A binder for this site on the small ribosomal subunit protein bS6, from the Patescibacteria group, has to deal with opposite kinds of chemistry side by side. Phenylalanine rings sit among acidic and basic side chains on a surface of helix and loop, so nonpolar groups must be covered without stranding the neighbouring charges. The binder here is a nanobody of 116 residues. All structures are computed, and the effect of each substitution is deduced from how a predictive model rates the interface, with nothing measured.

Target sequence (possibly one domain of the protein): MAKEKWTYRLIFELDPSFKTEDCESVFDGIKFFGKGFGITFDKPESMGTKELAYEINGFNRAGFWVMRFLLDKKKSFDAFNVFLNREKKIIRYLILKI

Starting nanobody: QVQLVESGGGLVRTGGSLRLSCAASGSDAIILLAKWYRQAPGLQREWIATINVYGRPKYASSVEGRFTGSRENEETVYLYLNNLEPEDTAVYYCEVALLFEKENYWGQGTQVTVSS

Residues are numbered sequentially along each chain, without an antibody numbering scheme. Each mutant is made from the running best and compared with it, beginning with the starting nanobody.

The first mutant carries K58P in CDR2, where the binder's Lys58 forms a salt bridge with the target's Glu24. It is a much poorer predicted binder and cannot be placed on the target with confidence. Proline removes the charge and also restricts the backbone, so either the lost ion pair or a distorted CDR2 could be responsible.

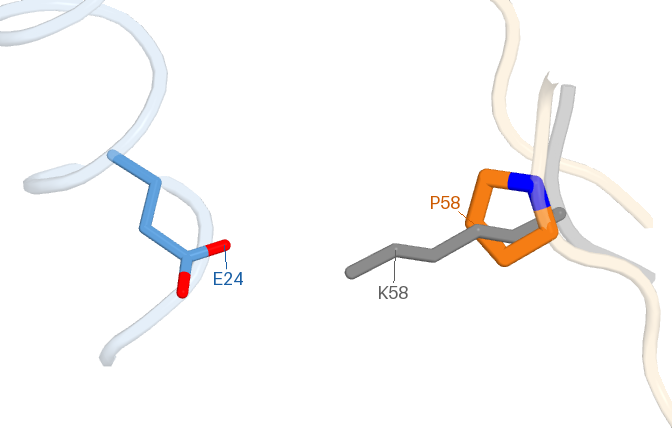
K58P laid onto the earlier design's pose near the target's Glu24, with the old side chain in gray, the new one in orange and target residues in blue. In every panel, a dashed line is a polar contact in that particular model; the text follows the consensus of the predictions, so the two can differ.

Y54H alters a CDR2 tyrosine that rests against the target's Asp28 and Phe32. The result is a poorer predicted binder. His54 keeps no consistent contact, although the binder's Leu32 now meets the target's Gly29. The more polar imidazole may be a less suitable neighbour for a phenylalanine ring.

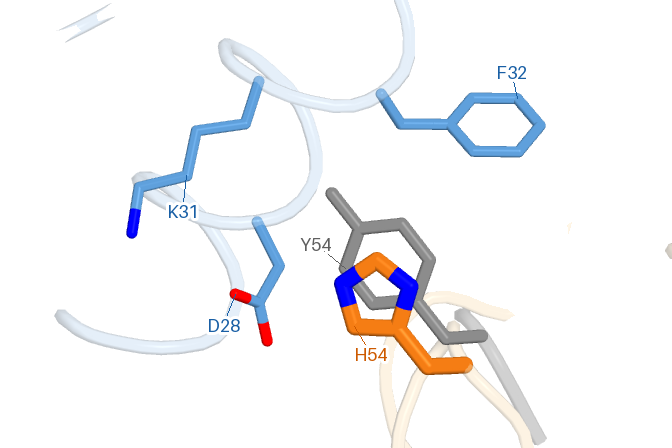
Y54H with the target's Asp28, Lys31 and Phe32.

K35G and E101S are made together. The binder's Lys35, in CDR1, lies against the target's Glu21 and forms salt bridges with Glu21 and Asp22, while its Glu101, in CDR3, makes a backbone hydrogen bond to the target's Lys89. This mutant is a far poorer predicted binder, with no reliable docking. Serine can offer the same backbone groups, whereas glycine cannot replace a positive charge, so suspicion falls on K35G, although the two effects are not separated.

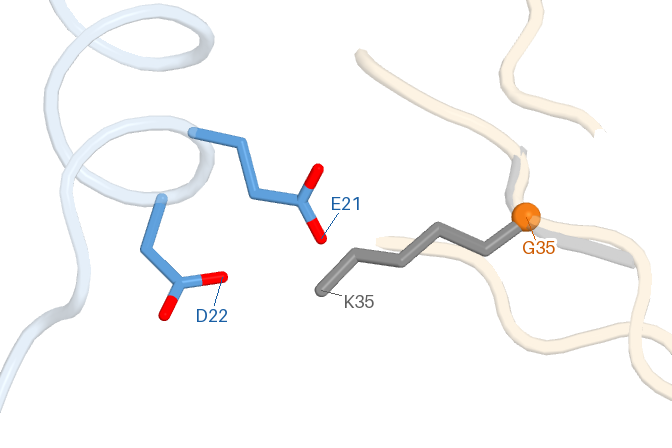
K35G laid onto the earlier design's pose, with the target's Glu21 and Asp22.

L33P replaces the CDR1 leucine that touches Glu21 and Ser25 on a target helix. A much poorer predicted binder results, and its position on the target is uncertain. Proline lacks both the reach of leucine and a backbone NH, so it probably gives up packing and may disturb the segment leading to the binder's Lys35.

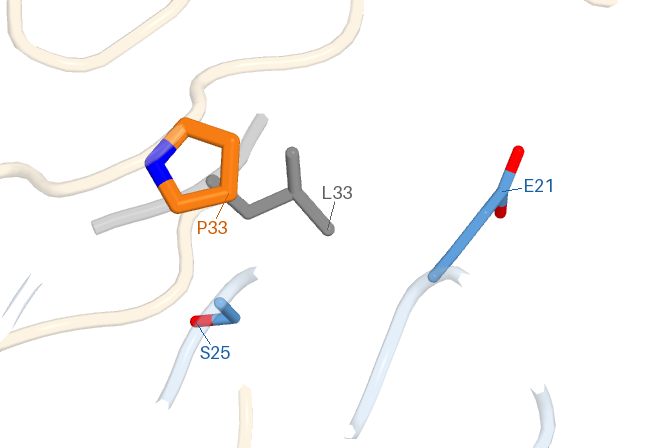
L33P with the target's Glu21 and Ser25.

Y54V exchanges the binder's tyrosine beside the target's Asp28 and Phe32 for a small, branched hydrocarbon. The mutant is about as good a predicted binder as the running best, which is retained. Val54 has no stable contact with the target, so the tyrosine's contacts appear dispensable. Their loss alone therefore cannot account for the histidine result, and polarity becomes the more plausible explanation.

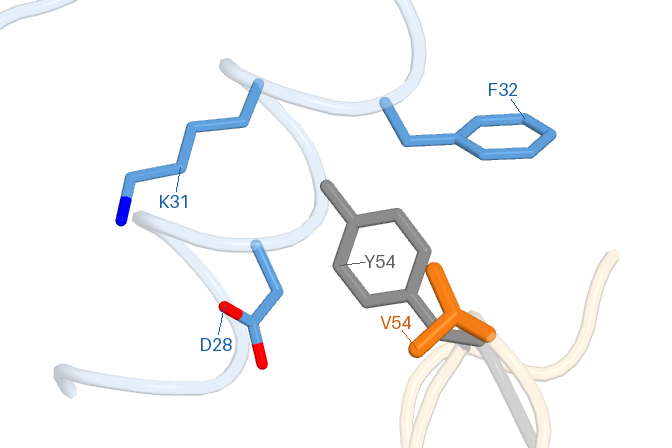
Y54V with the target's Asp28, Lys31 and Phe32.

In CDR3, K102N changes a lysine that only grazes the target's Asn57, Phe59, Lys88 and Lys89. The mutant is a much poorer predicted binder, for which no trustworthy arrangement emerges. Such faint contacts do not explain so large a loss. The lysine's length or charge may help to organise the binder's own loop.

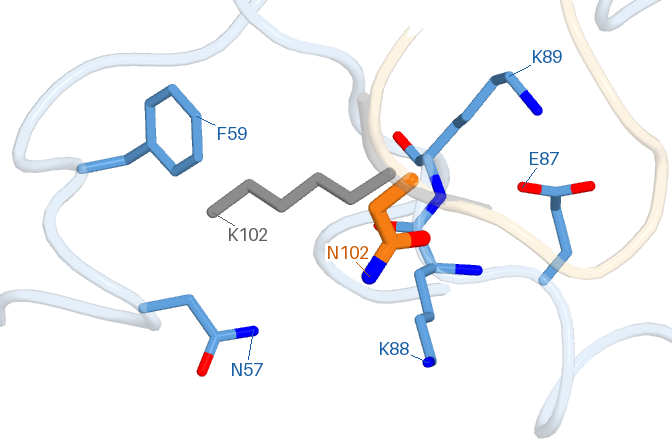
K102N laid onto the earlier design's pose, with the target's Asn57, Phe59, Glu87, Lys88 and Lys89.

Y54D puts a carboxylate in place of the binder's ring that contacts the target's Asp28 and Phe32. This gives a far poorer predicted binder with no well-defined placement. Aspartate would bring like charges together at the target's Asp28 and offer little nonpolar surface to Phe32. Given that valine is tolerated, charge is a likelier cause than small size.

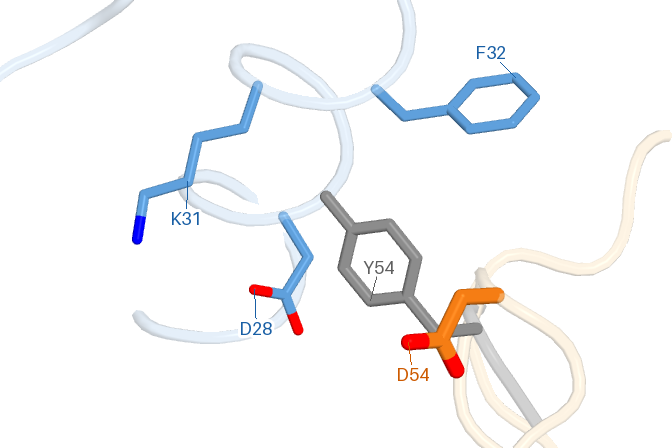
Y54D with the target's Asp28, Lys31 and Phe32.

V53H concerns the adjacent CDR2 valine, which also sits against the target's Asp28 and Phe32. The mutant is a much poorer predicted binder, and the model cannot settle on a complex. Histidine is both larger and more polar than valine, and may not fit a space that a compact hydrocarbon fills against the helix.

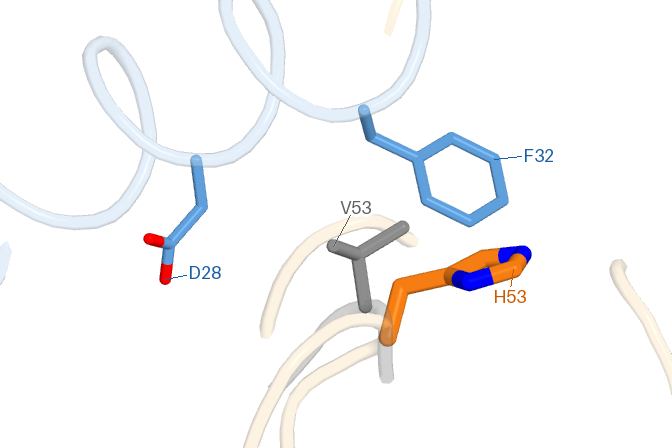
V53H laid onto the earlier design's pose, with the target's Asp28 and Phe32.

V53P and Y54W together replace both CDR2 residues that cover the target's Asp28 and Phe32. The pair makes a far poorer predicted binder, without a dependable binding geometry. Proline could reshape the turn and tryptophan could be too bulky, but neither is tested alone, so the loss cannot be assigned.

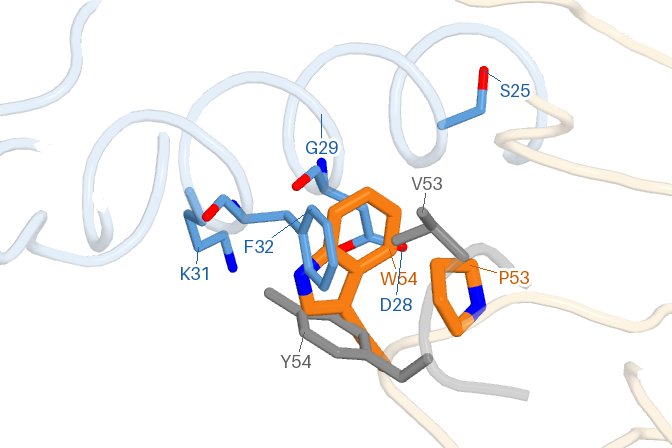
V53P and Y54W laid onto the earlier design's pose, with the target's Ser25, Asp28, Gly29, Lys31 and Phe32.

F100L changes the CDR3 phenylalanine that nestles against the target's Phe83, Arg86 and Glu87 and makes a backbone hydrogen bond to Glu87. The mutant is a much poorer predicted binder and is not confidently docked. Leucine preserves hydrophobicity, which suggests that the ring itself matters. A flat aromatic face suits both a neighbouring phenylalanine and an arginine side chain.

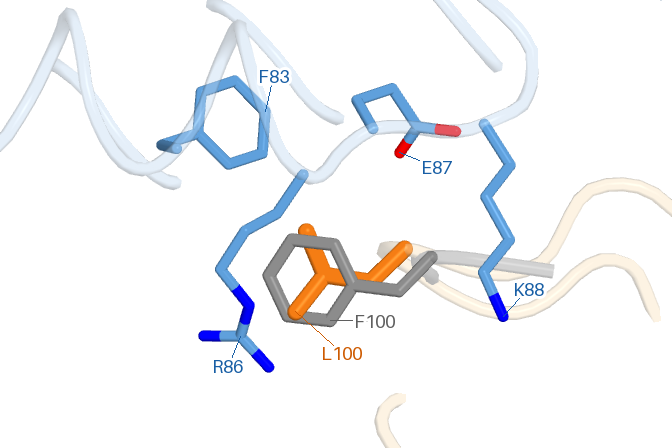
F100L with the target's Phe83, Arg86, Glu87 and Lys88.

L99E introduces an acid where the binder's Leu99, in CDR3, contacts the target's Phe33 and Phe83. It yields a far poorer predicted binder whose orientation is unresolved. A carboxylate between these rings would probably have to shed water without adequate compensation, and the target's nearby Glu87 could add repulsion.

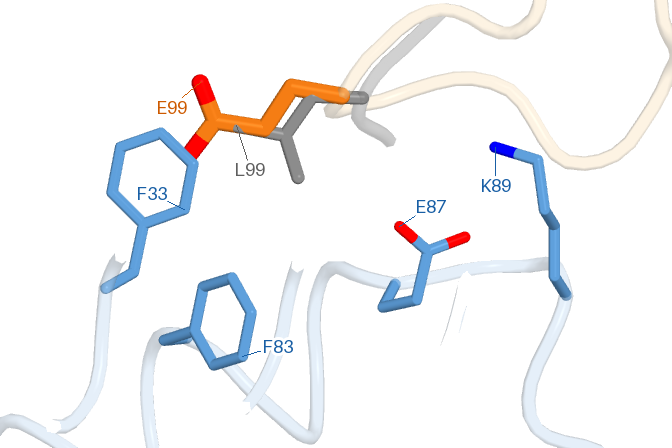
L99E laid onto the earlier design's pose, with the target's Phe33, Phe83, Glu87 and Lys89.

Y54F removes only the hydroxyl from the binder's tyrosine at the target's Asp28 and Phe32. This mutant is a better predicted binder and becomes the running best. Phe54 keeps those contacts and also reaches the target's Lys31. Together with the histidine, valine and aspartate results, this suggests that polar atoms are unwelcome here, while a purely nonpolar ring adds useful packing.

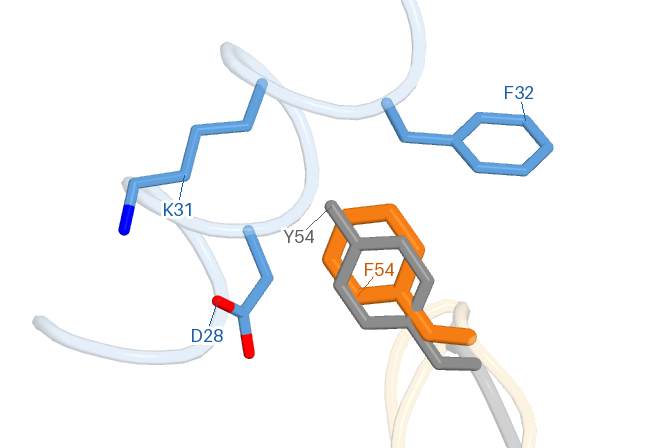
Y54F with the target's Asp28, Lys31 and Phe32.

On the Y54F background, T50R replaces a CDR2 threonine that lies at the edge of contact with the target's Glu21. A better predicted binder results, and the substitution is carried forward. Arg50 makes no persistent target contact, but a salt bridge appears elsewhere, between the binder's Asp28 and the target's Arg86. Extra positive charge near the target's acidic residues might help, as might a small shift of the whole nanobody, but the contacts at position 50 do not explain the gain.

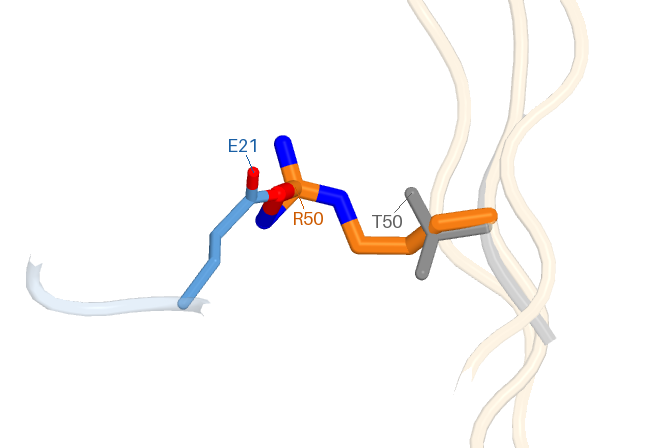
T50R with the target's Glu21.

K102R alters the binder's lysine that now brushes the target's Asn57, Lys88 and Lys89. The mutant is a comparable predicted binder, and the substitution is not kept. Arg102 makes only a glancing contact with the target's Lys88. Tolerance of arginine but not asparagine suggests that a long, positive side chain is useful here for reasons other than direct contact.

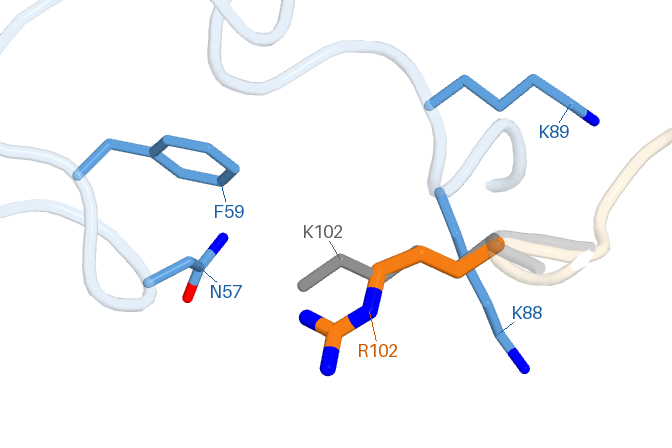
K102R with the target's Asn57, Phe59, Lys88 and Lys89.

F100I places a beta-branched side chain where the binder's ring meets the target's Phe83, Arg86 and Glu87. It is a poorer predicted binder than the running best. Ile100 only skims the target's Arg86 and Lys88, and the backbone hydrogen bond to Glu87 is gone. The binder's Leu99 gains contact with the target's Glu87, and its Lys102 with Lys88, evidently without making up the difference. As with leucine, an aliphatic group seems unable to stand in for the ring.

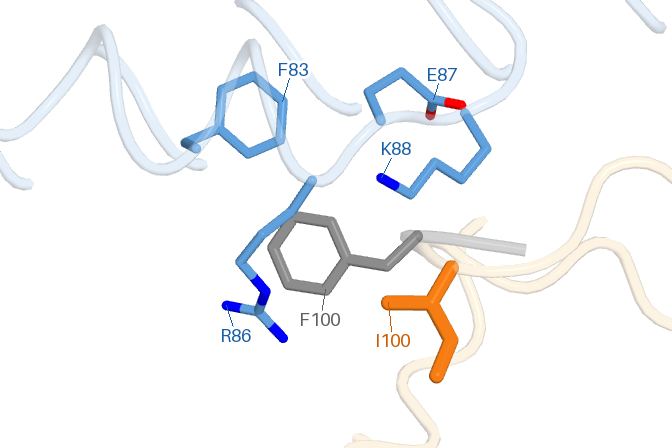
F100I with the target's Phe83, Arg86, Glu87 and Lys88.

F54L and L99Q are combined, changing the binder's Phe54, against the target's Asp28 and Phe32, and its Leu99, against Phe33 and Phe83. The combination is a poorer predicted binder. Leu54 has no lasting contact, while Gln99 stays against the target's Phe83, loses Phe33 and forms a hydrogen bond to Glu87. The new polar bond apparently does not repay the lost nonpolar packing, though the share of each substitution is unknown.

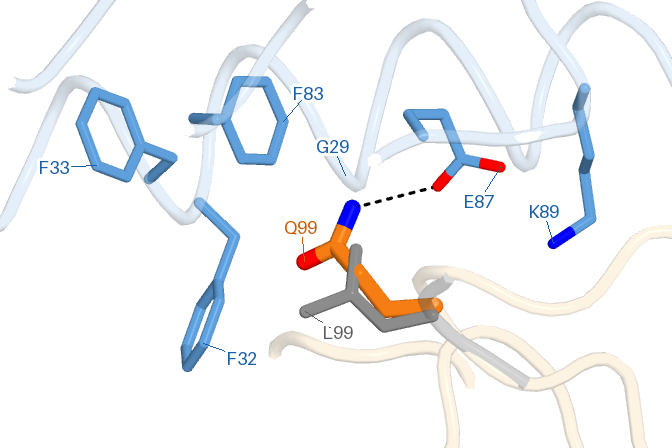
L99Q with the target's Gly29, Phe32, Phe33, Phe83, Glu87 and Lys89.

F54H and L99Y change the same binder positions, which face the target's Asp28 and Phe32 and its Phe33 and Phe83, respectively. This mutant is a much poorer predicted binder, with no credible fit to the target. Histidine at position 54 has already proved unfavourable on the starting background, and tyrosine may crowd the target's rings, but its own effect is not isolated.

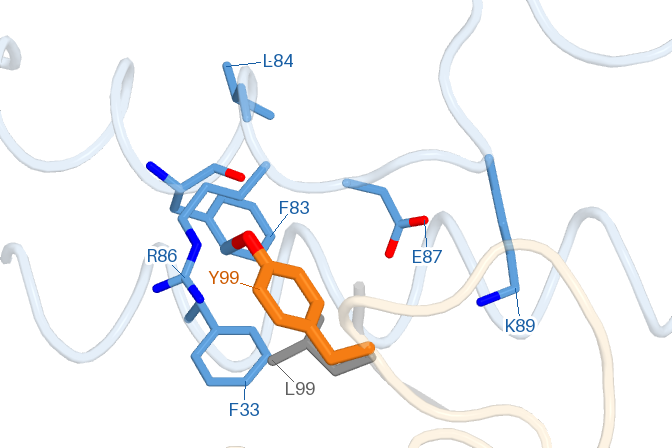
L99Y with the target's Phe33, Phe83, Leu84, Arg86, Glu87 and Lys89.

E101F replaces the CDR3 glutamate whose backbone is hydrogen-bonded to the target's Lys89. The mutant is neither a better nor a poorer predicted binder to any clear degree, and Glu101 stays. Phe101 makes the same bond, so the main chain seems to do the work at this position. That tolerance also strengthens the suspicion that K35G caused the earlier loss in its pairing with E101S.

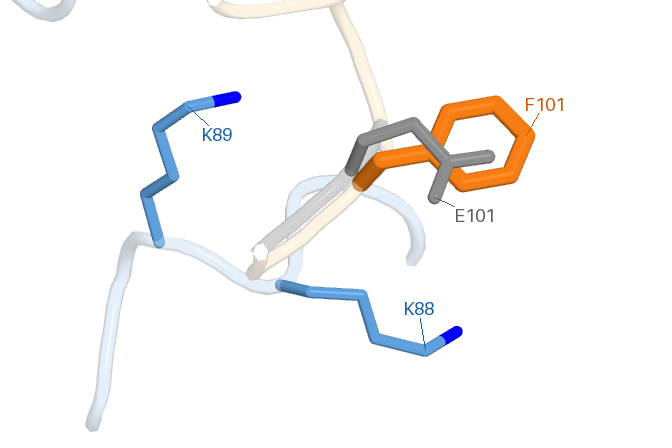
E101F with the target's Lys88 and Lys89.

A97I and L99M are made together in CDR3, where the binder's Ala97 scarcely reaches the target's Ser25 and Lys89, and its Leu99 contacts Phe33 and Phe83. The mutant is a better predicted binder and takes over as the running best. Ile97 now sits against the target's Ser25, which the binder's Leu33 ceases to touch, and Met99 retains Phe83 while trading Phe33 for Gly29. The binder's Asp28 also gains packing with the target's Arg86, and its framework residue Glu74 with Phe32. Isoleucine may fill a gap, and flexible methionine may fit the flat patch left by the glycine, but neither can be credited alone.

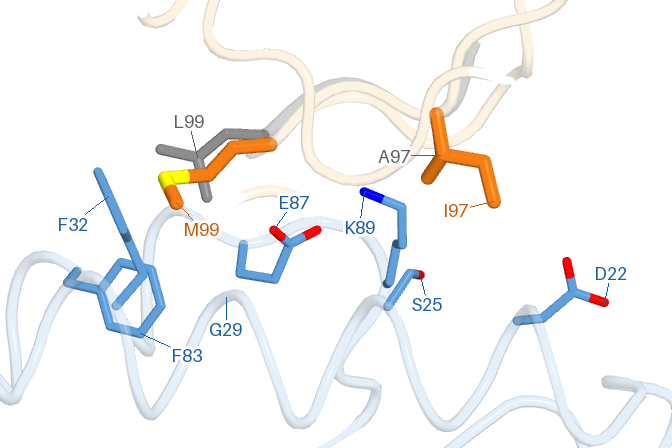
A97I and L99M with the target's Asp22, Ser25, Gly29, Phe32, Phe83, Glu87 and Lys89.

This mutant is the best overall. It carries T50R, Y54F, A97I and L99M, has a confidently modelled interface, and is a far better predicted binder than the starting nanobody.

Final nanobody: QVQLVESGGGLVRTGGSLRLSCAASGSDAIILLAKWYRQAPGLQREWIARINVFGRPKYASSVEGRFTGSRENEETVYLYLNNLEPEDTAVYYCEVILMFEKENYWGQGTQVTVSS

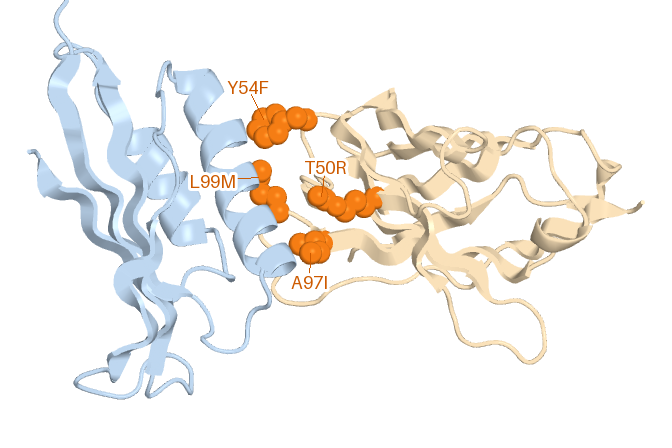
The whole final complex, with the target in pale blue, the binder in pale orange and the side chains that differ from the start as orange spheres.

For this target, the predictions favour nonpolar cover for the phenylalanines, with complementary charges around it. The target's Asp28, Lys31 and Phe32 are best met by a compact valine at binder position 53 and a phenylalanine at 54. Its Phe83 and Arg86 call for an aromatic ring at 100, beside an uncharged, nonpolar chain at 99, where methionine is favoured in combination with isoleucine at 97. The backbone of binder residues 98, 100 and 101 should remain free to hydrogen-bond with the target's Glu87 and Lys89, while the side chain at 101 appears to matter little.

Among the charged contacts, the favoured design pairs the binder's Lys35 with the target's Glu21, and the binder's Asp28 with the target's Arg86. It also has arginine at 50 and a long, basic residue at 102, although direct contacts explain neither preference. The predictions disfavour acids at binder positions 54 and 99, histidine at 53 or 54, leucine or isoleucine at 100, asparagine at 102, and proline at 33 or 58.